# Mutating a nanobody against S-adenosylmethionine decarboxylase

The target, bacterial S-adenosylmethionine decarboxylase proenzyme, had this sequence: MGSTETYGDHFLVDLHGCDASVIGSVEPTQEALLAAAKRCGSTIIKYFFHQFSPTGVSGVILIAESHFSVHTWPENNFVAVDIYTSGEVMKPDIAIAFLQDAFNAQRVEVFRVTRGQIEAGAVQDDE

The binder, a 113-residue nanobody, started from this one: QVQLQESGGGLVQPGGSLRLSCAASGTTFSNNFVGWYRQAPGKERELVASILVSDSTAYAESVEGRFTISRDNVKNTLYLQMNSLKPEDTAMYYCRDFYDNSWGQGTQVTVSS

Here is the predicted structure of the unmutated complex.
């Protein structure tokens, strides 16, 4: 096939002002992440979510396109999500929008990092 | 104090085009995740188009190939170009800034023969 221009995109998602009761518990956090992954068109392979004591969640979802991951800081009303996609089937914007609503986040920041991009070393120019 | 103001809606025949605008104050679109939603009568709001900070765009399957989202950083304005409009595109269209979770008041699009 034609060569890919990159090996995918990594979306780093910071959700601020989240509902601590939701993001502190594994059940609603897992439900939200799995739903987000489905809505954006990913194919879920396996997943694992861990409940921290006294509160907080970490989790990963292995998808055919790569992965989702989550860490929550209920004490700071904050969630960090990454979405790594290597295909054009997924629509990560849909997942991010869904998660903002599910966590009742007051503010969302999204950073995109291209993986496997060929560049001229550490310089800032684009090809 | 963030204010988003949509405009450009109206009545159009099937196959027609409209361009929606969303002017912002109190925030800067060029640094934000932003998008357009729509809500048809009796349905839930749906995200139809969005732009990330990196200018990557995404579209709902129902509008892909027909709608184009863009932004003008000088005017601090978000646009939705809607071509080949269909009756099922009839809805109230809303601008959303995800950075501060703000919404506009909406602009009505009606596609009717």
């Amino acid at each position: 096939m034609g060569s890919t221009e990159t090996y995918g995109d990594h979306f780093l998602v910071d959700l601020h002002g989240c509902d601590a009761s939701v993001i502190g518990s594994v059940e609603p956090t897992q439900e939200a992440l799995l739903a987000a992954a489905k809505r954006c068109g990913s194919t879920i392979i396996k997943y694992f979510f861990h409940q921290f004591s006294p509160t907080g969640v970490s989790g990963v979802i292995l998808i055919a396109e790569s992965h989702f991951s989550v860490h929550t800081w209920p004490e700071n009303n904050f969630v960090a999500v990454d979405i790594y996609t290597s295909g054009e089937v997924m629509k990560p914007d849909i997942a991010i929008a869904f998660l903002q609503d599910a966590f009742n986040a007051q503010r969302v920041e999204v950073f995109r990092v291209t993986r496997g991009q060929i560049e001229a070393g550490a310089v800032q120019d684009d090809e | 104090q963030v204010q988003l103001q949509e405009s450009g809606g109206g009545l159009v025949q099937p196959g027609g085009s409209l361009r929606l605008s969303c002017a912002a104050s109190g925030t800067t679109f060029s640094n934000n995740f932003v998008g357009w939603y729509r809500q048809a009568p009796g349905k839930e709001r749906e995200l139809v188009a969005s732009i990330l900070v990196s200018d990557s765009t995404a579209y709902a399957e129902s509008v892909e190939g027909r709608f184009t989202i863009s932004r003008d950083n000088v005017k601090n304005t978000l646009y939705l170009q809607m071509n080949s409009l269909k009756p099922e595109d009839t809805a109230m269209y809303y601008c959303r800034d995800f950075y501060d979770n703000s919404w506009g008041q909406g602009t009505q699009v009606t596609v009717s023969s």

The target site considered here included a helical stretch from Pro92 to Asp101, with Lys91 just before it and Arg39 on another helix. Beyond it, Ala105 led into a strand running from Gln106 to Arg112, and Phe11 lay on a further strand. Residues are numbered sequentially along each chain, with no antibody numbering scheme. Every structure and outcome below was computed, not measured in a laboratory.

## Round 1: Ser56→Lys

The starting design, the first running best, had no reliable placement on the target, so its CDR2 residue Ser56 had no assignable partners. The Ser56→Lys variant, modelled with the target, was seemingly a weaker binder and was set aside. Its placement was also uncertain, leaving no contacts to explain the decline.

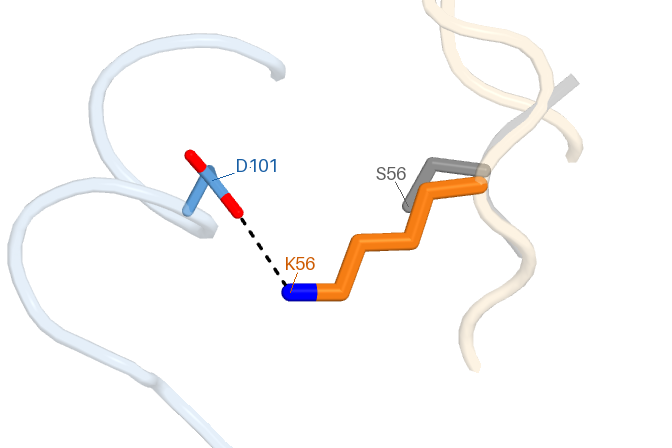
Ser56→Lys near target Asp101, with the old binder laid onto the new pose, the old side chain gray, the new one orange and target residues blue. Here and below, any dashes link polar atoms that lie close in one sampled model; the text counts only contacts that most of the models share.

## Round 2: Ala58→Tyr

Ala58, also in CDR2, likewise had no known partners. The predicted affinity of the Ala58→Tyr variant came out behind the running best. The complex remained ill-defined, so the effect of the larger side chain could not be traced.

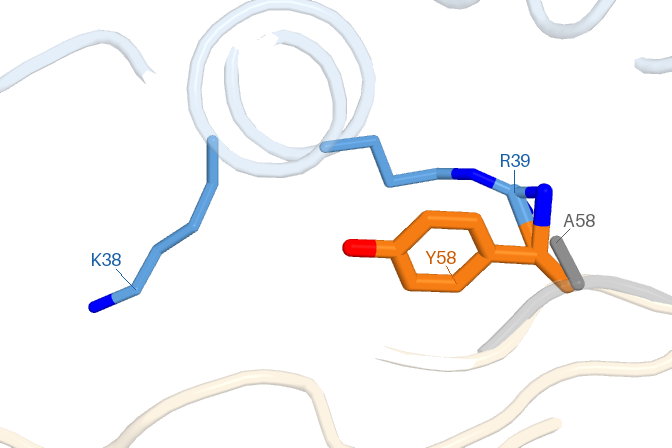
Ala58→Tyr near target Lys38 and Arg39, with the old binder laid onto the new pose.

## Round 3: Tyr99→Lys

Tyr99 sat in CDR3 of the still unplaced nanobody. With Tyr99→Lys, binding rose, per the model, and the mutation was kept. The nanobody now had a credible placement, in which Lys99 grazed the target strand from Gln106 to Glu109. Such light contact hardly explained the gain, though removing the bulky ring may have let CDR3 approach the strand.

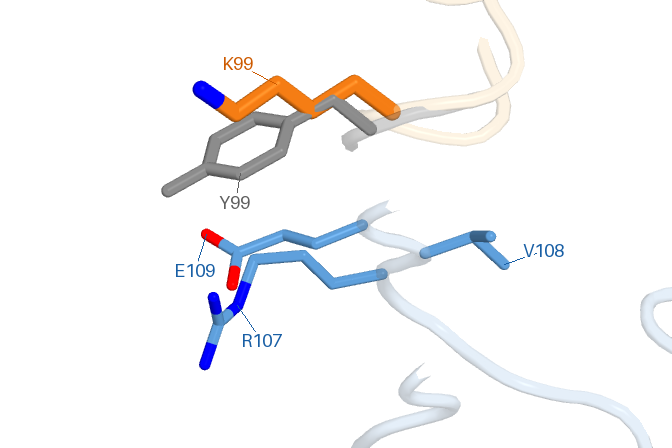
Tyr99→Lys beside target Arg107, Val108 and Glu109.

## Round 4: Arg96→Ala/Phe98→Ala

In CDR3, Arg96 formed a salt bridge with target Asp101. Phe98 rested against target Ala97 and Gln100 and made a backbone hydrogen bond to the latter. The modelled double variant was seemingly a far weaker binder and was discarded. It no longer settled on the target. Alanine could supply neither the charge nor the ring, but the cost could not be divided between the mutations.

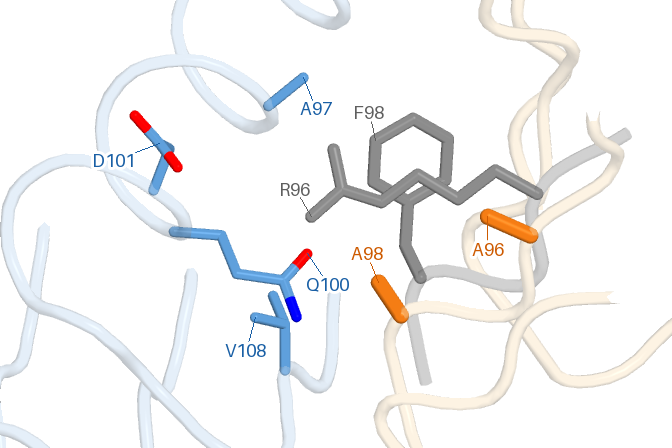
Arg96→Ala/Phe98→Ala with target Ala97, Gln100, Asp101 and Val108.

## Round 5: Phe33→Asp/Leu52→Val

Phe33 in CDR1 and Leu52 in CDR2 both lay against target Asp93 and Ile96, and Leu52 also reached target Phe11. Predicted affinity for this variant came out far behind the running best, and its position became uncertain. Aspartate at 33 would bring negative charge close to target Asp93, while valine would shorten the reach of position 52. Either could have disrupted the packing.

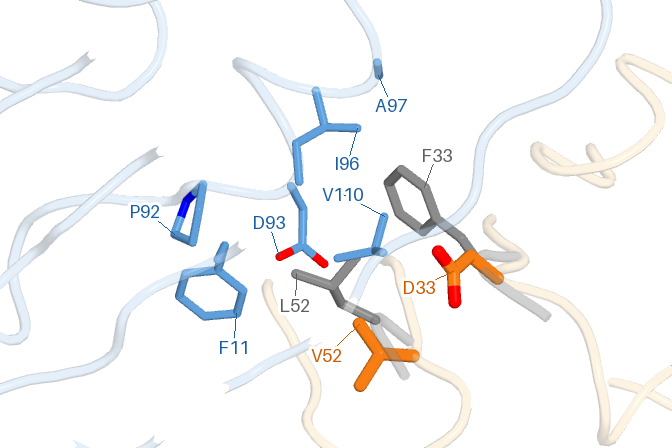
Phe33→Asp/Leu52→Val laid onto the earlier design's pose, with target Phe11, Pro92, Asp93, Ile96, Ala97 and Val110.

## Round 6: Tyr59→His/Asn101→Asp

Tyr59 in CDR2 made a backbone hydrogen bond to target Lys91, while Asn101 in CDR3 brushed target Gln100, Ala105 and Gln106. With both mutated, modelled binding dropped sharply. No dependable complex remained. Aspartate lacks the hydrogen-bond donor of asparagine's amide, which may have mattered, but the histidine could equally have been responsible.

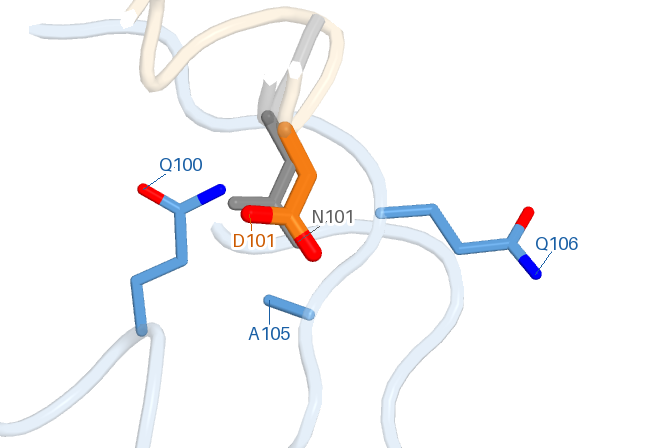
Asn101→Asp in the binder, with target Gln100, Ala105 and Gln106.

## Round 7: Phe33→Leu/Ala58→Thr

Phe33 covered target Asp93 and Ile96, and Ala58 also sat against Asp93. In the model, the Phe33→Leu/Ala58→Thr variant appeared to be a much weaker binder and was not kept. Once more the nanobody had no trustworthy placement. Leucine may have been a poor substitute for a flat ring, or branched threonine may have crowded target Asp93.

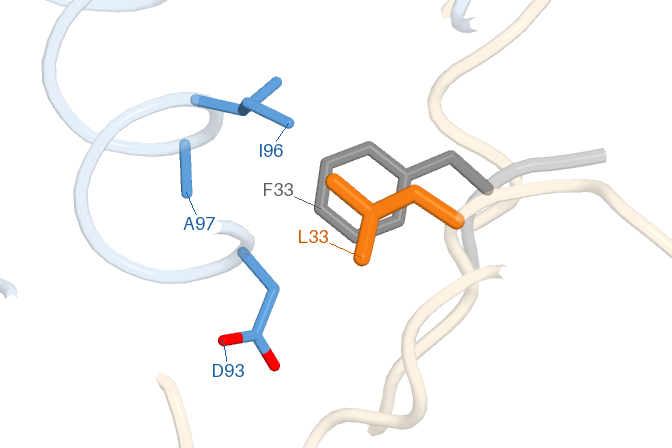
Phe33→Leu with target Asp93, Ile96 and Ala97.

## Round 8: Phe98→Asn

Phe98 still leaned on target Ala97 and Gln100, with its backbone bonded to Gln100. The computed affinity of the Phe98→Asn variant came out ahead, making it the running best. Asn98 kept the backbone bond and added another hydrogen bond to target Gln100. A small amide apparently suited this polar neighbour better than a ring did. The ring's dispensability also cast suspicion on the loss of binder Arg96 in round 4.

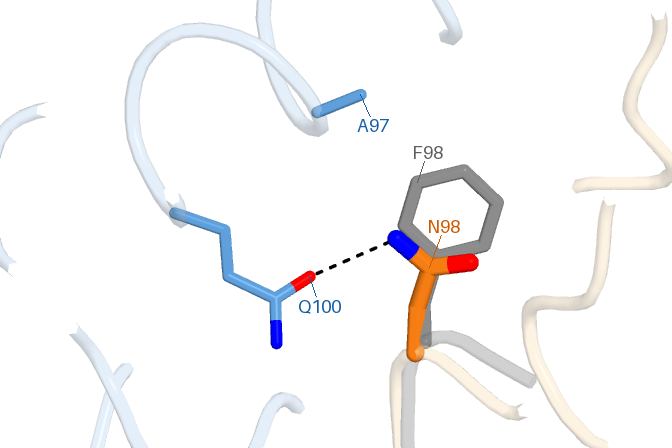
Phe98→Asn with target Ala97 and Gln100.

## Round 9: Ile51→Lys

Ile51 in CDR2 had only marginal contact with target Asp93. With Ile51→Lys, binding held steady, per the model, and isoleucine stayed. The lysine was just as peripheral and formed no salt bridge, probably because this position did not direct its side chain toward the aspartate.

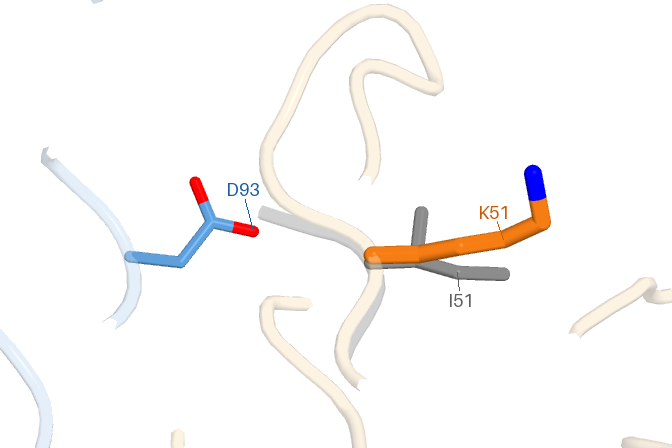
Ile51→Lys with target Asp93.

## Round 10: Ser54→Asp/Ser56→Lys

In CDR2, Ser54 had no consistent partner and Ser56 only skimmed target Asp93. The modelled double variant was seemingly a stronger binder, and both mutations were carried forward. Lys56 lay along target Phe11 and Pro92 and formed a salt bridge with Asp93, uses that suited its hydrocarbon stem and charged tip. Asp54 lightly touched target Arg112, and binder Val53 now met target Phe11.

The same lysine had lowered predicted binding in round 1. Its value may have depended on the improved CDR3 or on Asp54, so neither mutation could take sole credit.

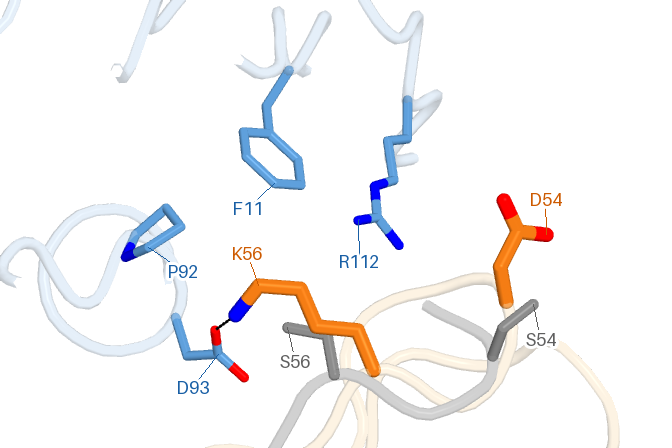
Ser54→Asp/Ser56→Lys with target Phe11, Pro92, Asp93 and Arg112.

## Round 11: Asn101→Ser

Binder Asn101 now hydrogen-bonded to the backbone of target Ala105 and rested against Gln106. The predicted affinity of the Asn101→Ser variant fell far behind the running best, so asparagine stayed. Ser101 still touched target Gln106 and bonded to it backbone to backbone, but the Ala105 bond was gone. In CDR2, Val53 lost target Phe11, and Lys56 lost both Pro92 and its salt bridge with Asp93. The shorter side chain may have shifted the whole nanobody.

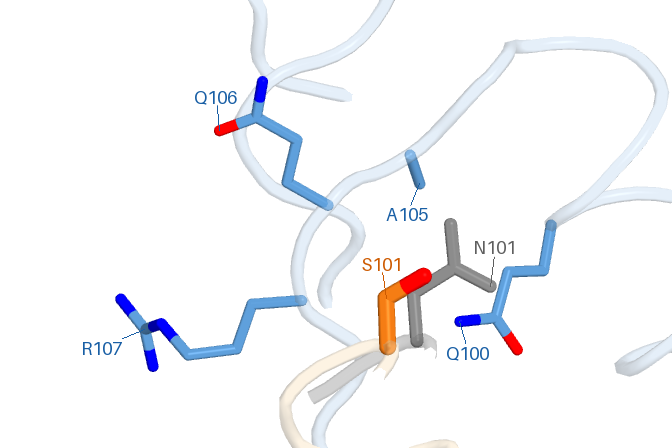
Asn101→Ser in the binder, with target Gln100, Ala105, Gln106 and Arg107.

## Round 12: Lys99→Ser

By this stage, binder Lys99 made a backbone-to-backbone hydrogen bond with target Val108 and a salt bridge with Glu109. With Lys99→Ser, modelled binding rose, and serine was adopted. The salt bridge disappeared, the backbone bond survived, and binder Asn101 gained a hydrogen bond to target Gln106. Across tyrosine, lysine and serine, the results suggested that backbone pairing mattered more here than charge, and that a small side chain accommodated it best.

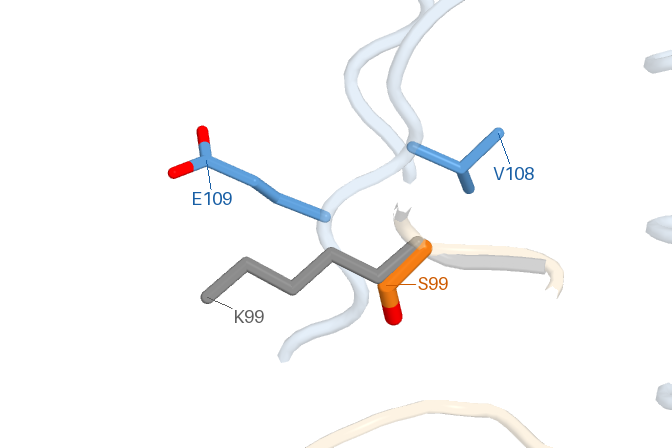
Lys99→Ser with target Val108 and Glu109.

## Round 13: Leu52→Arg

Binder Leu52 was nestled among target Phe11, Pro92, Asp93, Ile96 and Val110. Modelled with the target, the Leu52→Arg variant was seemingly a far weaker binder and was rejected. Arg52 retained target Phe11 and formed a salt bridge with Asp93, but lost Pro92, Ile96 and Val110 and approached the like-charged Arg112. Binder Asp54 gained a salt bridge with that arginine, while binder Phe33, Ser50 and Val53 lost packing against target Ala97, Asp93 and Phe11, respectively. The new ion pairs apparently could not repay the disruption of a largely hydrophobic patch.

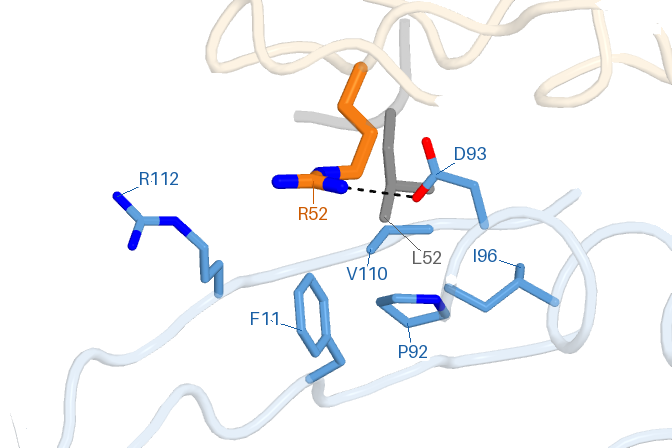
Leu52→Arg with target Phe11, Pro92, Asp93, Ile96, Val110 and Arg112.

## Round 14: Arg96→Leu

Binder Arg96 still held its salt bridge with target Asp101. The computed affinity of the Arg96→Leu variant came out far behind, and arginine was retained. This single mutation left the nanobody without a stable placement. Leucine offered bulk but no charge, suggesting that the salt bridge anchored the complex, in agreement with round 4.

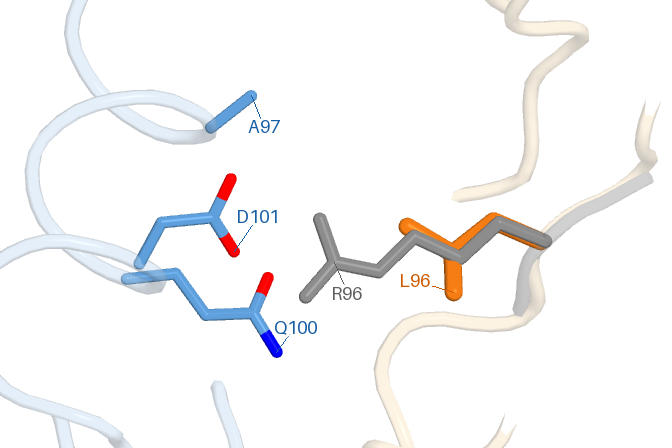
Arg96→Leu laid onto the earlier design's pose, with target Ala97, Gln100 and Asp101.

## Round 15: Tyr59→Asp/Arg96→His

Binder Tyr59 bonded through its backbone to target Lys91, and Arg96 paired with target Asp101. With both mutated, binding dropped steeply, per the model, and neither change was kept. Asp59 preserved the backbone bond and formed a salt bridge with target Lys91, but binder Glu64 lost its own bridge to that lysine, and Lys56 lost its bridge to target Asp93. His96, shorter than arginine and mostly neutral, merely brushed target Gln100. Given round 14, losing arginine was a likely cause, although Asp59 may have contributed.

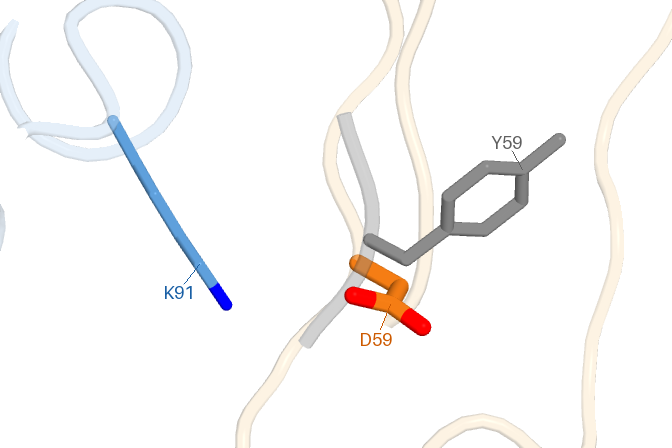
Tyr59→Asp with target Lys91.

## Round 16: Ile51→Tyr/Asp100→Asn

Binder Ile51 grazed target Asp93, and Asp100 in CDR3 grazed target Gln106. The modelled double variant was seemingly a stronger binder and became the running best. Tyr51 and Asn100 made the same faint contacts as their predecessors, so the interface did not explain the gain, and neither mutation was tested alone.

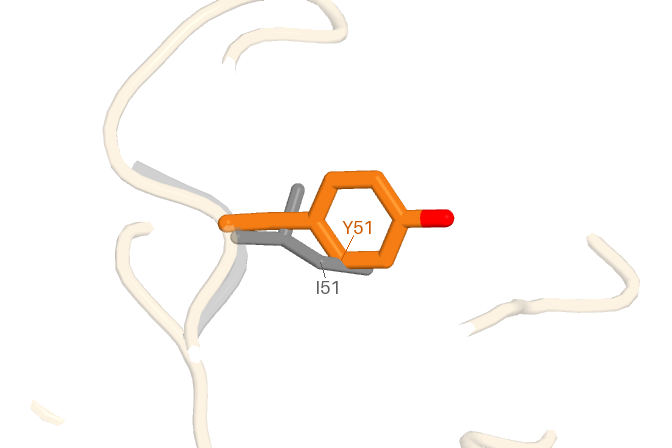
Close-up of Ile51→Tyr, with no target residue near enough to be drawn.

## The resulting design

The best design overall carried Ile51→Tyr/Ser54→Asp/Ser56→Lys/Phe98→Asn/Tyr99→Ser/Asp100→Asn. It was predicted to bind far better than the start, with a confidently modelled interface.

Its sequence was: QVQLQESGGGLVQPGGSLRLSCAASGTTFSNNFVGWYRQAPGKERELVASYLVDDKTAYAESVEGRFTISRDNVKNTLYLQMNSLKPEDTAMYYCRDNSNNSWGQGTQVTVSS

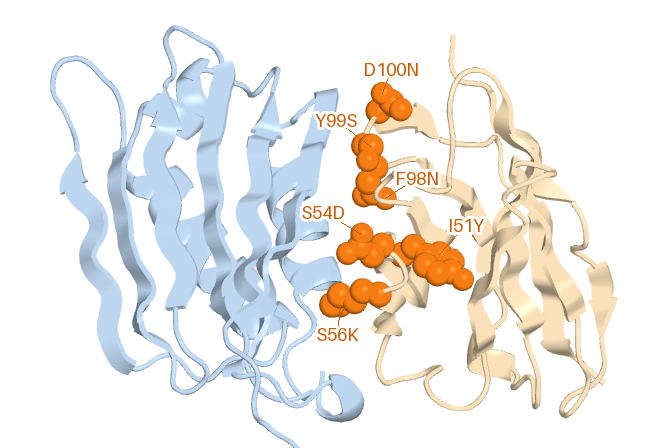
The whole final complex, with the target pale blue, the binder pale orange and side chains that differ from the start as orange spheres.

## What the target asked of a binder

The predictions favored a hydrophobic core with polar anchors around it. Binder Phe33 covered target Asp93, Ile96 and Ala97, while Leu52 and Val53 met the patch around target Phe11 and Val110. Target Asp93 was a hub, accepting a hydrogen bond from binder Ser50, a salt bridge from Lys56 and close packing from the small Ala58.

In CDR3, the predictions favored arginine at 96 for target Asp101, a small amide at 98 for Gln100, serine at 99 with its backbone paired to Val108, and asparagine at 101 for Gln106. Untested framework residues completed the interface: binder Leu47 lay against target Asp93 and Ile94, and Glu44 and Glu64 paired with target Arg39 and Lys91. That lysine also bonded to the backbone of binder Tyr59.

The predictions argued most clearly against removing the binder's Arg96, putting arginine in place of Leu52 or shortening Asn101. Changes at 33 and 59 also fared badly, though only in pairs. A new salt bridge was no guarantee of better predicted binding, and it accompanied a gain only where the existing packing and anchors survived.